User: The target is the halobacterial output domain-containing protein from Natronococcus, possibly just one domain of it.

Target sequence: MGSEQVIQDVQSYETPTTSVVRAVAELEETDITELEPLYEAIDTNALNVLLDAPGTQIEVTFEYGEYLITVTNGGELTVEECEFTRNPGENPRR

Starting nanobody, numbered sequentially along the chain: QVQLQESGGGLVQPGGSLRLSCAASGTIFDIDLVGWYRQAPGKERELVASIDGRGATIYAESVEGRFTISRDNVKNTLYLQMNSLKPEDTAMYYCRDLLTGSWGQGTQVTVSS

Here is the predicted structure of the unmutated complex.
């Protein structure tokens, strides 16, 4: 099982937060409500505010479940599925 | 830590209307992706409608054209306008923040002649 990447456009008619959960739910083939809550990975209000900023380029990258999410205020959304990006010591928490 | 409180349920005749409200409080969030669910007796909860911070909406096929979801971002309040109510709309209606997973306590809607 290798890394998997999905590149999508953030839809201007919905918030960046909605775009992220919709994209991950589509990859997991499940309902948004069955996903790990996004606010546990990132402050969702802060994400929306940052990516709504005019006039400057902003890119945010964060981990969400087993994915690495990159989203820009230019409308780009990347979802990478990386099984081993979070295994630096085999028993991180016991 | 978001608290959700529904109101506006009640008993109504078929063809009537009700407006449900959901007030959000607690930890400082602007509500983003939120929605209404309902649970009829003996059934599982189902999504009725959702709306996000930019007004993007989704409706269940069974309510499209009759129900309208809306929000007031200043008051952090979610609304569900229910028109042309039918007996099959009878259910406990719940507000949910779809990003945090938080549920309200519910408000009963009963449509009976």
């Amino acid at each position: 099982m290798g890394s998997e990447q999905v590149i999508q456009d953030v839809q201007s008619y919905e918030t960046p937060t909605t775009s992220v959960v919709r994209a991950v739910a589509e990859l997991e083939e499940t309902d948004i409500t069955e996903l790990e809550p996004l606010y546990e990975a990132i402050d969702t209000n802060a994400l929306n505010v940052l990516l709504d900023a005019p006039g400057t380029q902003i890119e945010v990258t964060f981990e969400y479940g087993e994915y690495l999410i990159t989203v820009t205020n230019g409308g780009e959304l990347t979802v990478e599925e990386c099984e081993f990006t979070r295994n630096p010591g085999e028993n991180p928490r016991r | 830590q978001v608290q959700l409180q529904e109101s506006g349920g009640g008993l109504v005749q078929p063809g009537g209307s009700l407006r449900l409200s959901c007030a959000a409080s607690g930890t400082i969030f602007d509500i983003d992706l939120v929605g209404w669910y309902r649970q009829a007796p003996g059934k599982e909860r189902e999504l009725v409608a959702s709306i996000d911070g930019r007004g993007a909406t989704i409706y269940a096929e069974s309510v499209e054209g009759r129900f309208t979801i809306s929000r007031d971002n200043v008051k952090n309040t979610l609304y569900l306008q229910m028109n042309s109510l039918k007996p099959e709309d009878t259910a406990m209606y719940y507000c949910r923040d779809l990003l945090t997973g938080s549920w309200g306590q519910g408000t009963q809607v009963t449509v009976s002649s």

Expert: All structures and effects on binding here come from a prediction model, so they are plausible estimates rather than measurements.

User: The first trial changes the binder's R to V at position 54 and T to F at position 100. What happens?

Expert: R54, in CDR2, hydrogen-bonds to the backbone of target S12 and E14, packs against E14 and T15, and forms a salt bridge with the target's D52. T100, in CDR3, rests on target Y39. The variant underperforms in silico and has no reliable pose. Valine cannot supply arginine's polar contacts, which may matter, though either edit could be responsible.

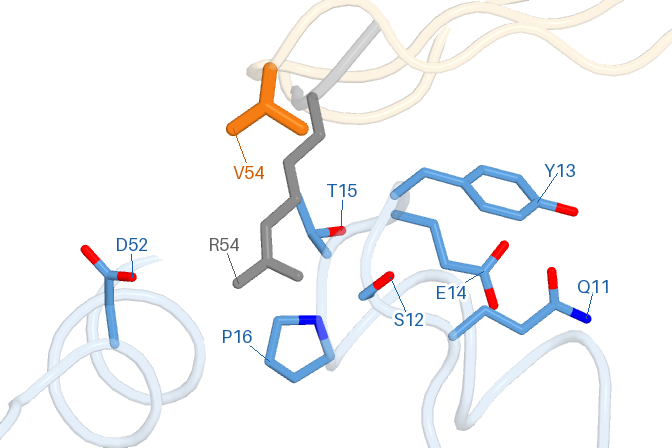
R to V at position 54 beside target S12, E14, T15 and D52, with the old side chain gray, the new one orange and target residues blue. Dashes in these pictures mark polar contacts in a single prediction; the description keeps to bonds found in a majority of the models.

User: What about R to K at position 54 with L to V at position 99?

Expert: R54 has those same contacts, while L99 in CDR3 packs against target T17, V21 and T44. Predicted binding is weaker, and the binder's placement is uncertain. Lysine keeps the charge, so one possibility is that the shorter valine underfills leucine's site.

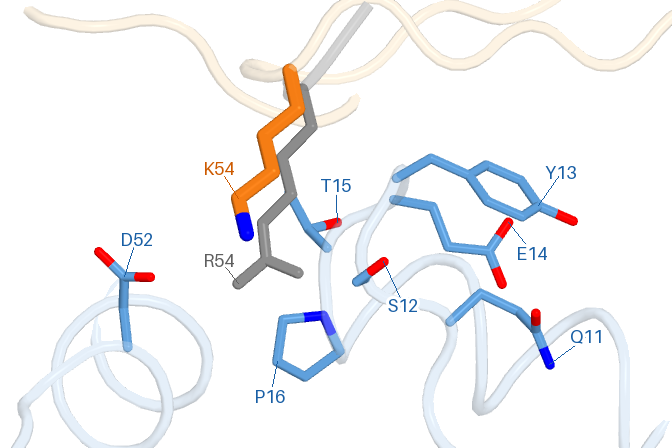
R to K at position 54, near target S12 through T15 and D52.

User: And D to Y at position 32 with T to L at position 100?

Expert: D32, in CDR1, lies against target T15 and hydrogen-bonds to it and N48. T100 contacts target Y39. This design is predicted to bind worse, with no dependable pose. A bulky ring may fit poorly where a small carboxylate accepts hydrogen bonds, but the leucine's effect is not separated.

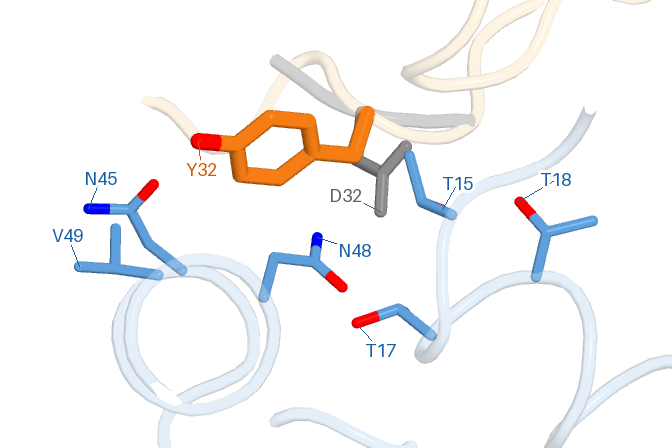
D to Y at position 32, laid onto the earlier design's pose near target T15, T17 and N48.

User: Suppose D goes to E at position 30 and D to W at position 32?

Expert: D30 only grazes target N45, whereas D32 bonds to target T15 and N48. The pair is computed to be unfavorable and yields no trustworthy pose. Both variants with an aromatic at 32 fall behind, suggesting that this polar site suits aspartate.

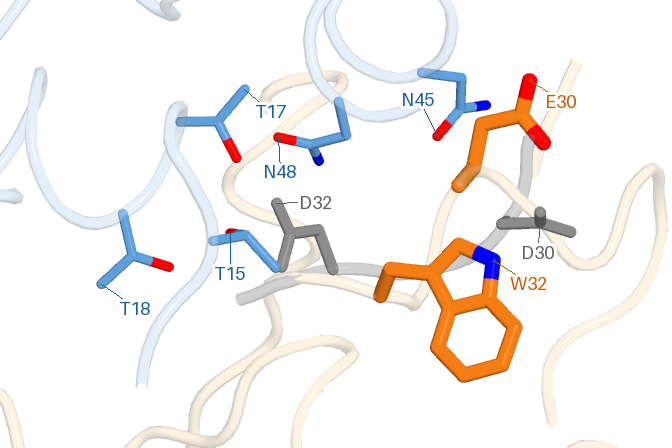
D to W at position 32 and D to E at position 30, with target T15, N45 and N48.

User: How does G to Q at position 53 do on its own?

Expert: G53, in CDR2, makes only faint contact with target T15. Predicted binding is about the same. Glutamine brushes target T15 and N48, while binder L99 loses its packing on T44. The added side chain seems to find no firm partner, and the baseline remains the starting design.

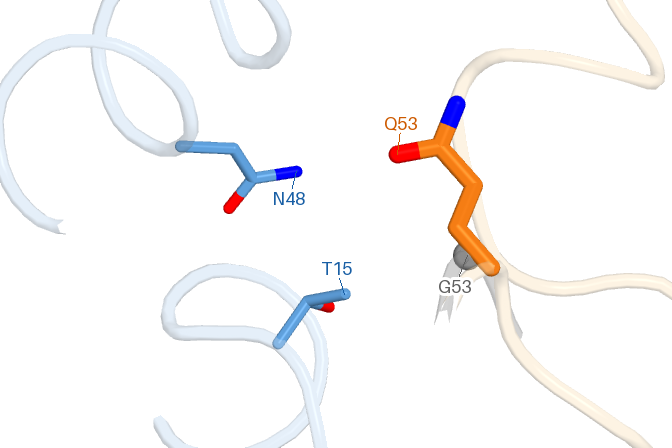
G to Q at position 53, beside target T15 and N48.

User: Next is R to K at position 54 with I to E at position 58.

Expert: R54 engages the target's S12 to T15 loop and its D52, while I58 in CDR2 has no steady target contact. The combination outperforms the baseline in silico, and both edits carry forward. K54 packs along target Y13, E14 and T15 without arginine's hydrogen bonds or salt bridge. E58 forms a salt bridge with target R22, on a helix. That new charge pair is the likeliest source of the gain, although neither edit is tested alone.

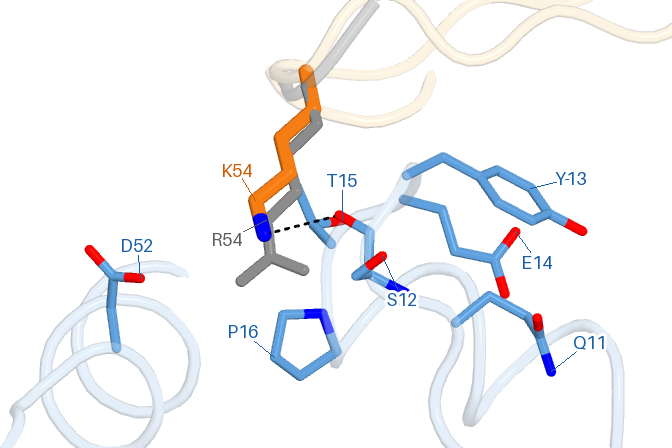
R to K at position 54, alongside target Y13, E14, T15 and D52.

User: From there, what about A to L at position 56 and G to W at position 101?

Expert: A56 in CDR2 sits against target Y13 and E14, and G101 in CDR3 skims target P37. These edits are predicted to diminish binding. L56 keeps alanine's partners and W101 packs on P37, but binder L33 loses target T18 and binder L99 loses target T17. The added bulk may nudge the binder away from that helix.

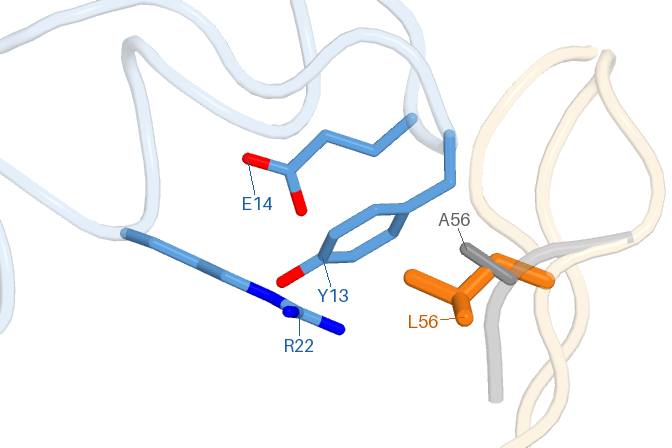
A to L at position 56, with target Y13, E14 and R22.

User: And L to F at position 33 with G to P at position 101?

Expert: L33, in CDR1, packs against target T18, and G101 lightly contacts target P37. Predicted binding is much weaker, with no settled pose. Phenylalanine could crowd the helix, or proline could force CDR3 into an unsuitable shape.

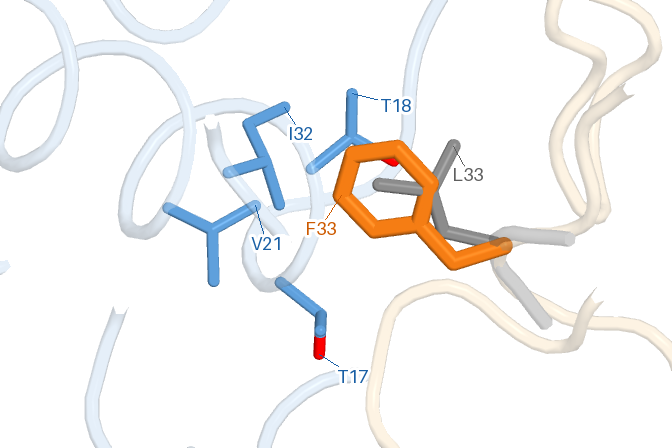
L to F at position 33, near target T17, T18, V21 and I32.

User: What follows from D to S at position 30 and D to N at position 52?

Expert: D30 is marginal, just reaching target N45. The binder's D52 packs on target E14 and T18 and hydrogen-bonds to T15, including its backbone, and to T18, despite the like charge of E14 nearby. The variant is predicted to bind far worse and cannot be placed reliably. Asparagine would remove that repulsion, but it trades an accepting oxygen for a donor group. The carboxylate's hydrogen bonds may be worth more than the repulsion costs, though S30 could also contribute.

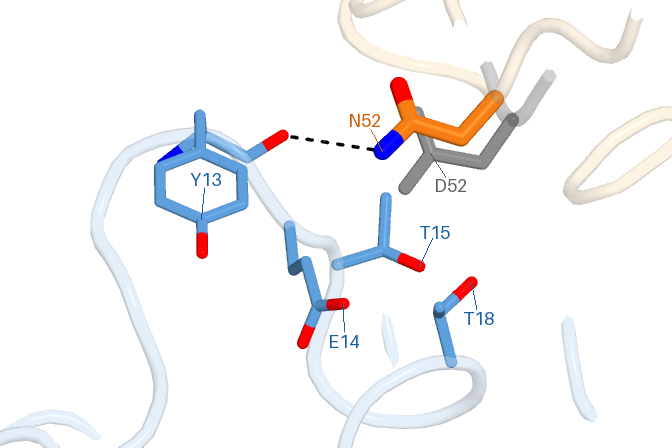
D to N at binder position 52, among target E14, T15 and T18.

User: Now L to F at position 33 with L to Y at position 99?

Expert: L33 rests on target T18. In this baseline, L99 nestles among target T17, V21, L38 and T44, and its backbone hydrogen-bonds to that of L38 and Y39. The design underperforms badly in silico, without a credible pose. Both rings may be too large for their sites. F33 appears in two heavy losses, which casts suspicion on it without isolating it.

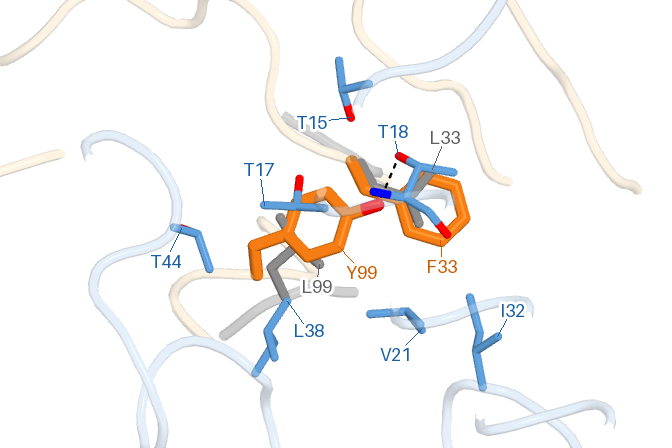
L to Y at position 99 and L to F at position 33, with target T17, T18, V21, L38 and T44.

User: What does R to Q at position 96 do?

Expert: R96, at the start of CDR3, packs on target T33. This edit is predicted to boost binding and joins the baseline. Q96 makes only slight contact with T33, so the contacts do not explain the gain. Arginine has no salt bridge here, and a smaller, neutral side chain may be easier to accommodate at the interface.

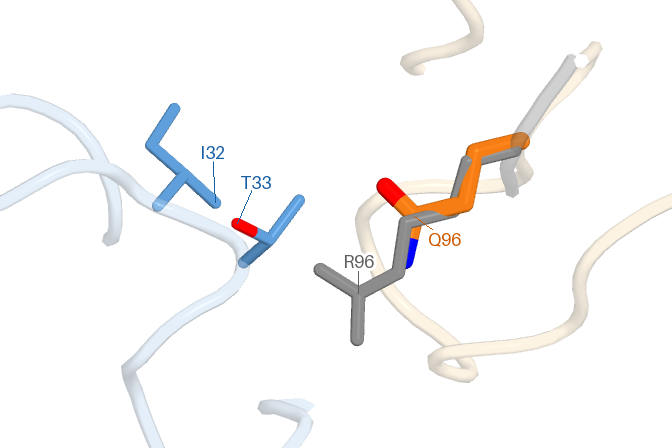
R to Q at position 96, next to target I32 and T33.

User: Then I to L at position 31 and T to R at position 100?

Expert: I31 in CDR1 has no lasting contact with the target, and T100 lies on target Y39. Predicted binding is stronger, so the baseline takes both edits. L31 still has no steady partner, and R100 packs on Y39. Arginine's long chain and flat, charged tip can suit an aromatic face, but L31 might instead help by shaping CDR1.

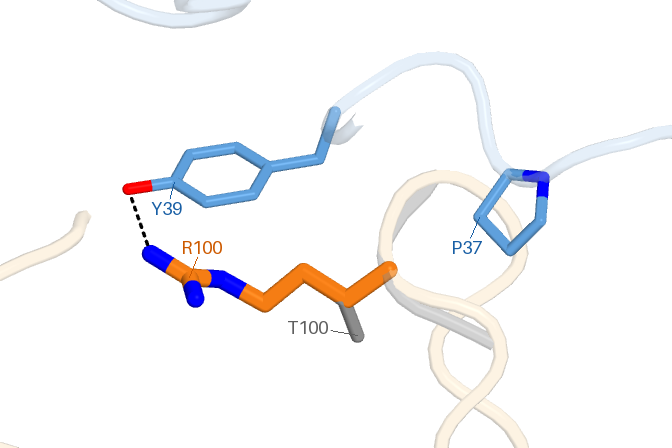
T to R at position 100, beside target P37 and Y39.

User: How about D to T at position 32 with K to Y at position 54?

Expert: D32 now hydrogen-bonds to target T15, T17 and N48. K54 lies along target Y13 to T15 and bonds to the backbone of S12. The pair is computed to be strongly unfavorable, and no clear pose emerges. Threonine may be too short to replace the carboxylate's bonds, while tyrosine gives up a flexible, positive side chain beside an acidic region. Either could account for the drop.

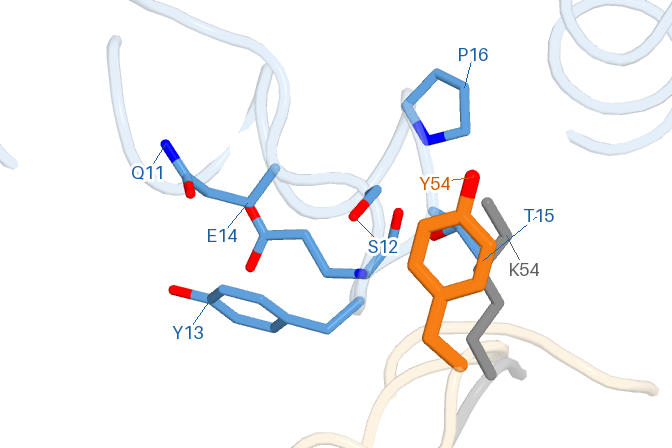
K to Y at position 54, laid onto the earlier design's pose near target S12 through T15.

User: And L to F at position 99 with G to D at position 101?

Expert: L99 packs on target V21, L38 and T44, with backbone bonds to L38 and Y39. G101 just reaches target P37. This variant is predicted to bind much worse. Yet F99 keeps all of leucine's contacts and adds T17, and D101 still only brushes P37, so the contacts leave the loss unexplained. Strain from the ring, or the loss of glycine's flexibility, is possible.

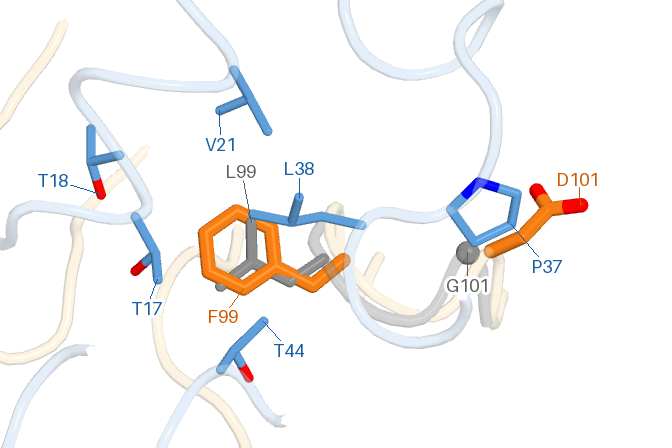
L to F at position 99 and G to D at position 101, with target T17, V21, P37, L38 and T44.

User: What about L to K at position 33 and A to G at position 56?

Expert: L33 contacts target T18, and A56 contacts target Y13 and E14. Together the edits are predicted to diminish binding sharply, leaving the pose unresolved. Lysine would bring a charge near the target's nonpolar V21 and I32 and its positive R22, while glycine removes alanine's methyl group. Both are plausible costs.

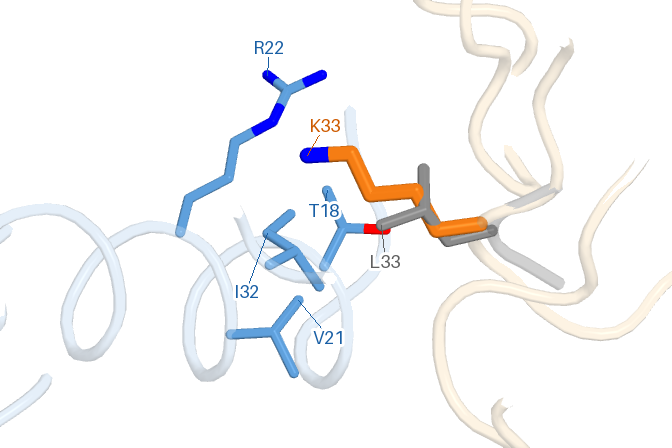
L to K at position 33, laid onto the earlier design's pose near target T18, V21, R22 and I32.

User: And K to R at position 54 with L to I at position 99?

Expert: K54 follows the target's S12 to T15 loop, and L99 sits among target V21, L38 and T44. Predicted binding is essentially unchanged, so the baseline stays. R54 regains the bond to the target's E14 backbone and the salt bridge with its D52. I99 keeps the backbone bonds and trades packing on L38 for T17. Both conservative swaps seem tolerated, though their effects could offset each other.

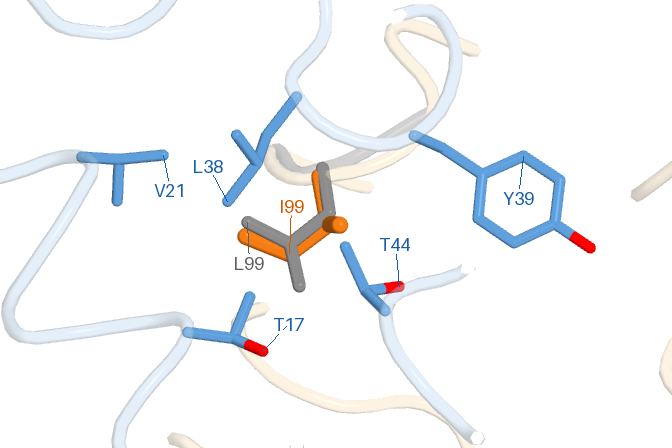
L to I at position 99, among target T17, V21, L38, Y39 and T44.

User: Which design comes out best overall?

Expert: It is this one: QVQLQESGGGLVQPGGSLRLSCAASGTIFDLDLVGWYRQAPGKERELVASIDGKGATEYAESVEGRFTISRDNVKNTLYLQMNSLKPEDTAMYYCQDLLRGSWGQGTQVTVSS

It carries I to L at position 31, R to K at position 54, I to E at position 58, R to Q at position 96 and T to R at position 100. It is predicted to bind far better than the starting design, with moderate confidence in the modelled interface.

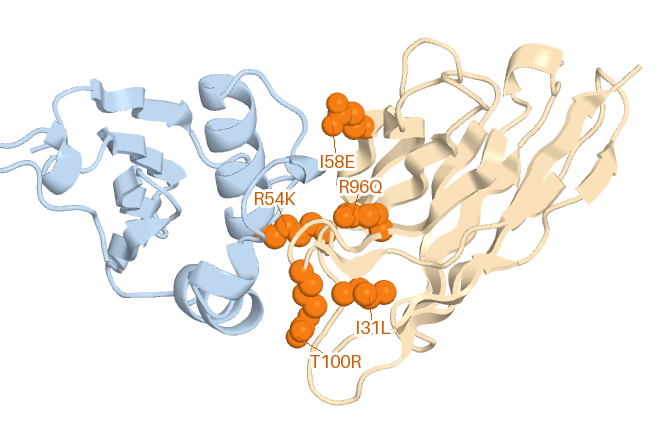
The whole final complex, with the target pale blue, the binder pale orange and side chains that differ from the start as orange spheres.

User: What does this target want from a binder?

Expert: The predictions favor aspartates at binder positions 32 and 52, hydrogen-bonding around target T15, T17, T18 and N48. Along the target's S12 to T15 loop, they favor lysine or arginine at 54 and a small alanine at 56, with glutamate at 58 to pair with target R22.

For packing, they favor leucine at 33 against target T18, and leucine or perhaps isoleucine at 99 near target V21 and T44, where the binder's backbone pairs with L38 and Y39. Arginine at 100 suits target Y39, and glutamine is preferred to arginine at 96. Binder L98 on target I32, and framework Y37 and W103 on target T33, also contribute contacts but are untested.

The predictions argue against aromatics at 32, 33, 54 and 99, lysine at 33, and replacing either key aspartate or G101. These warnings all rest on paired edits, so they are less certain than the preference at 96, which a single edit isolates.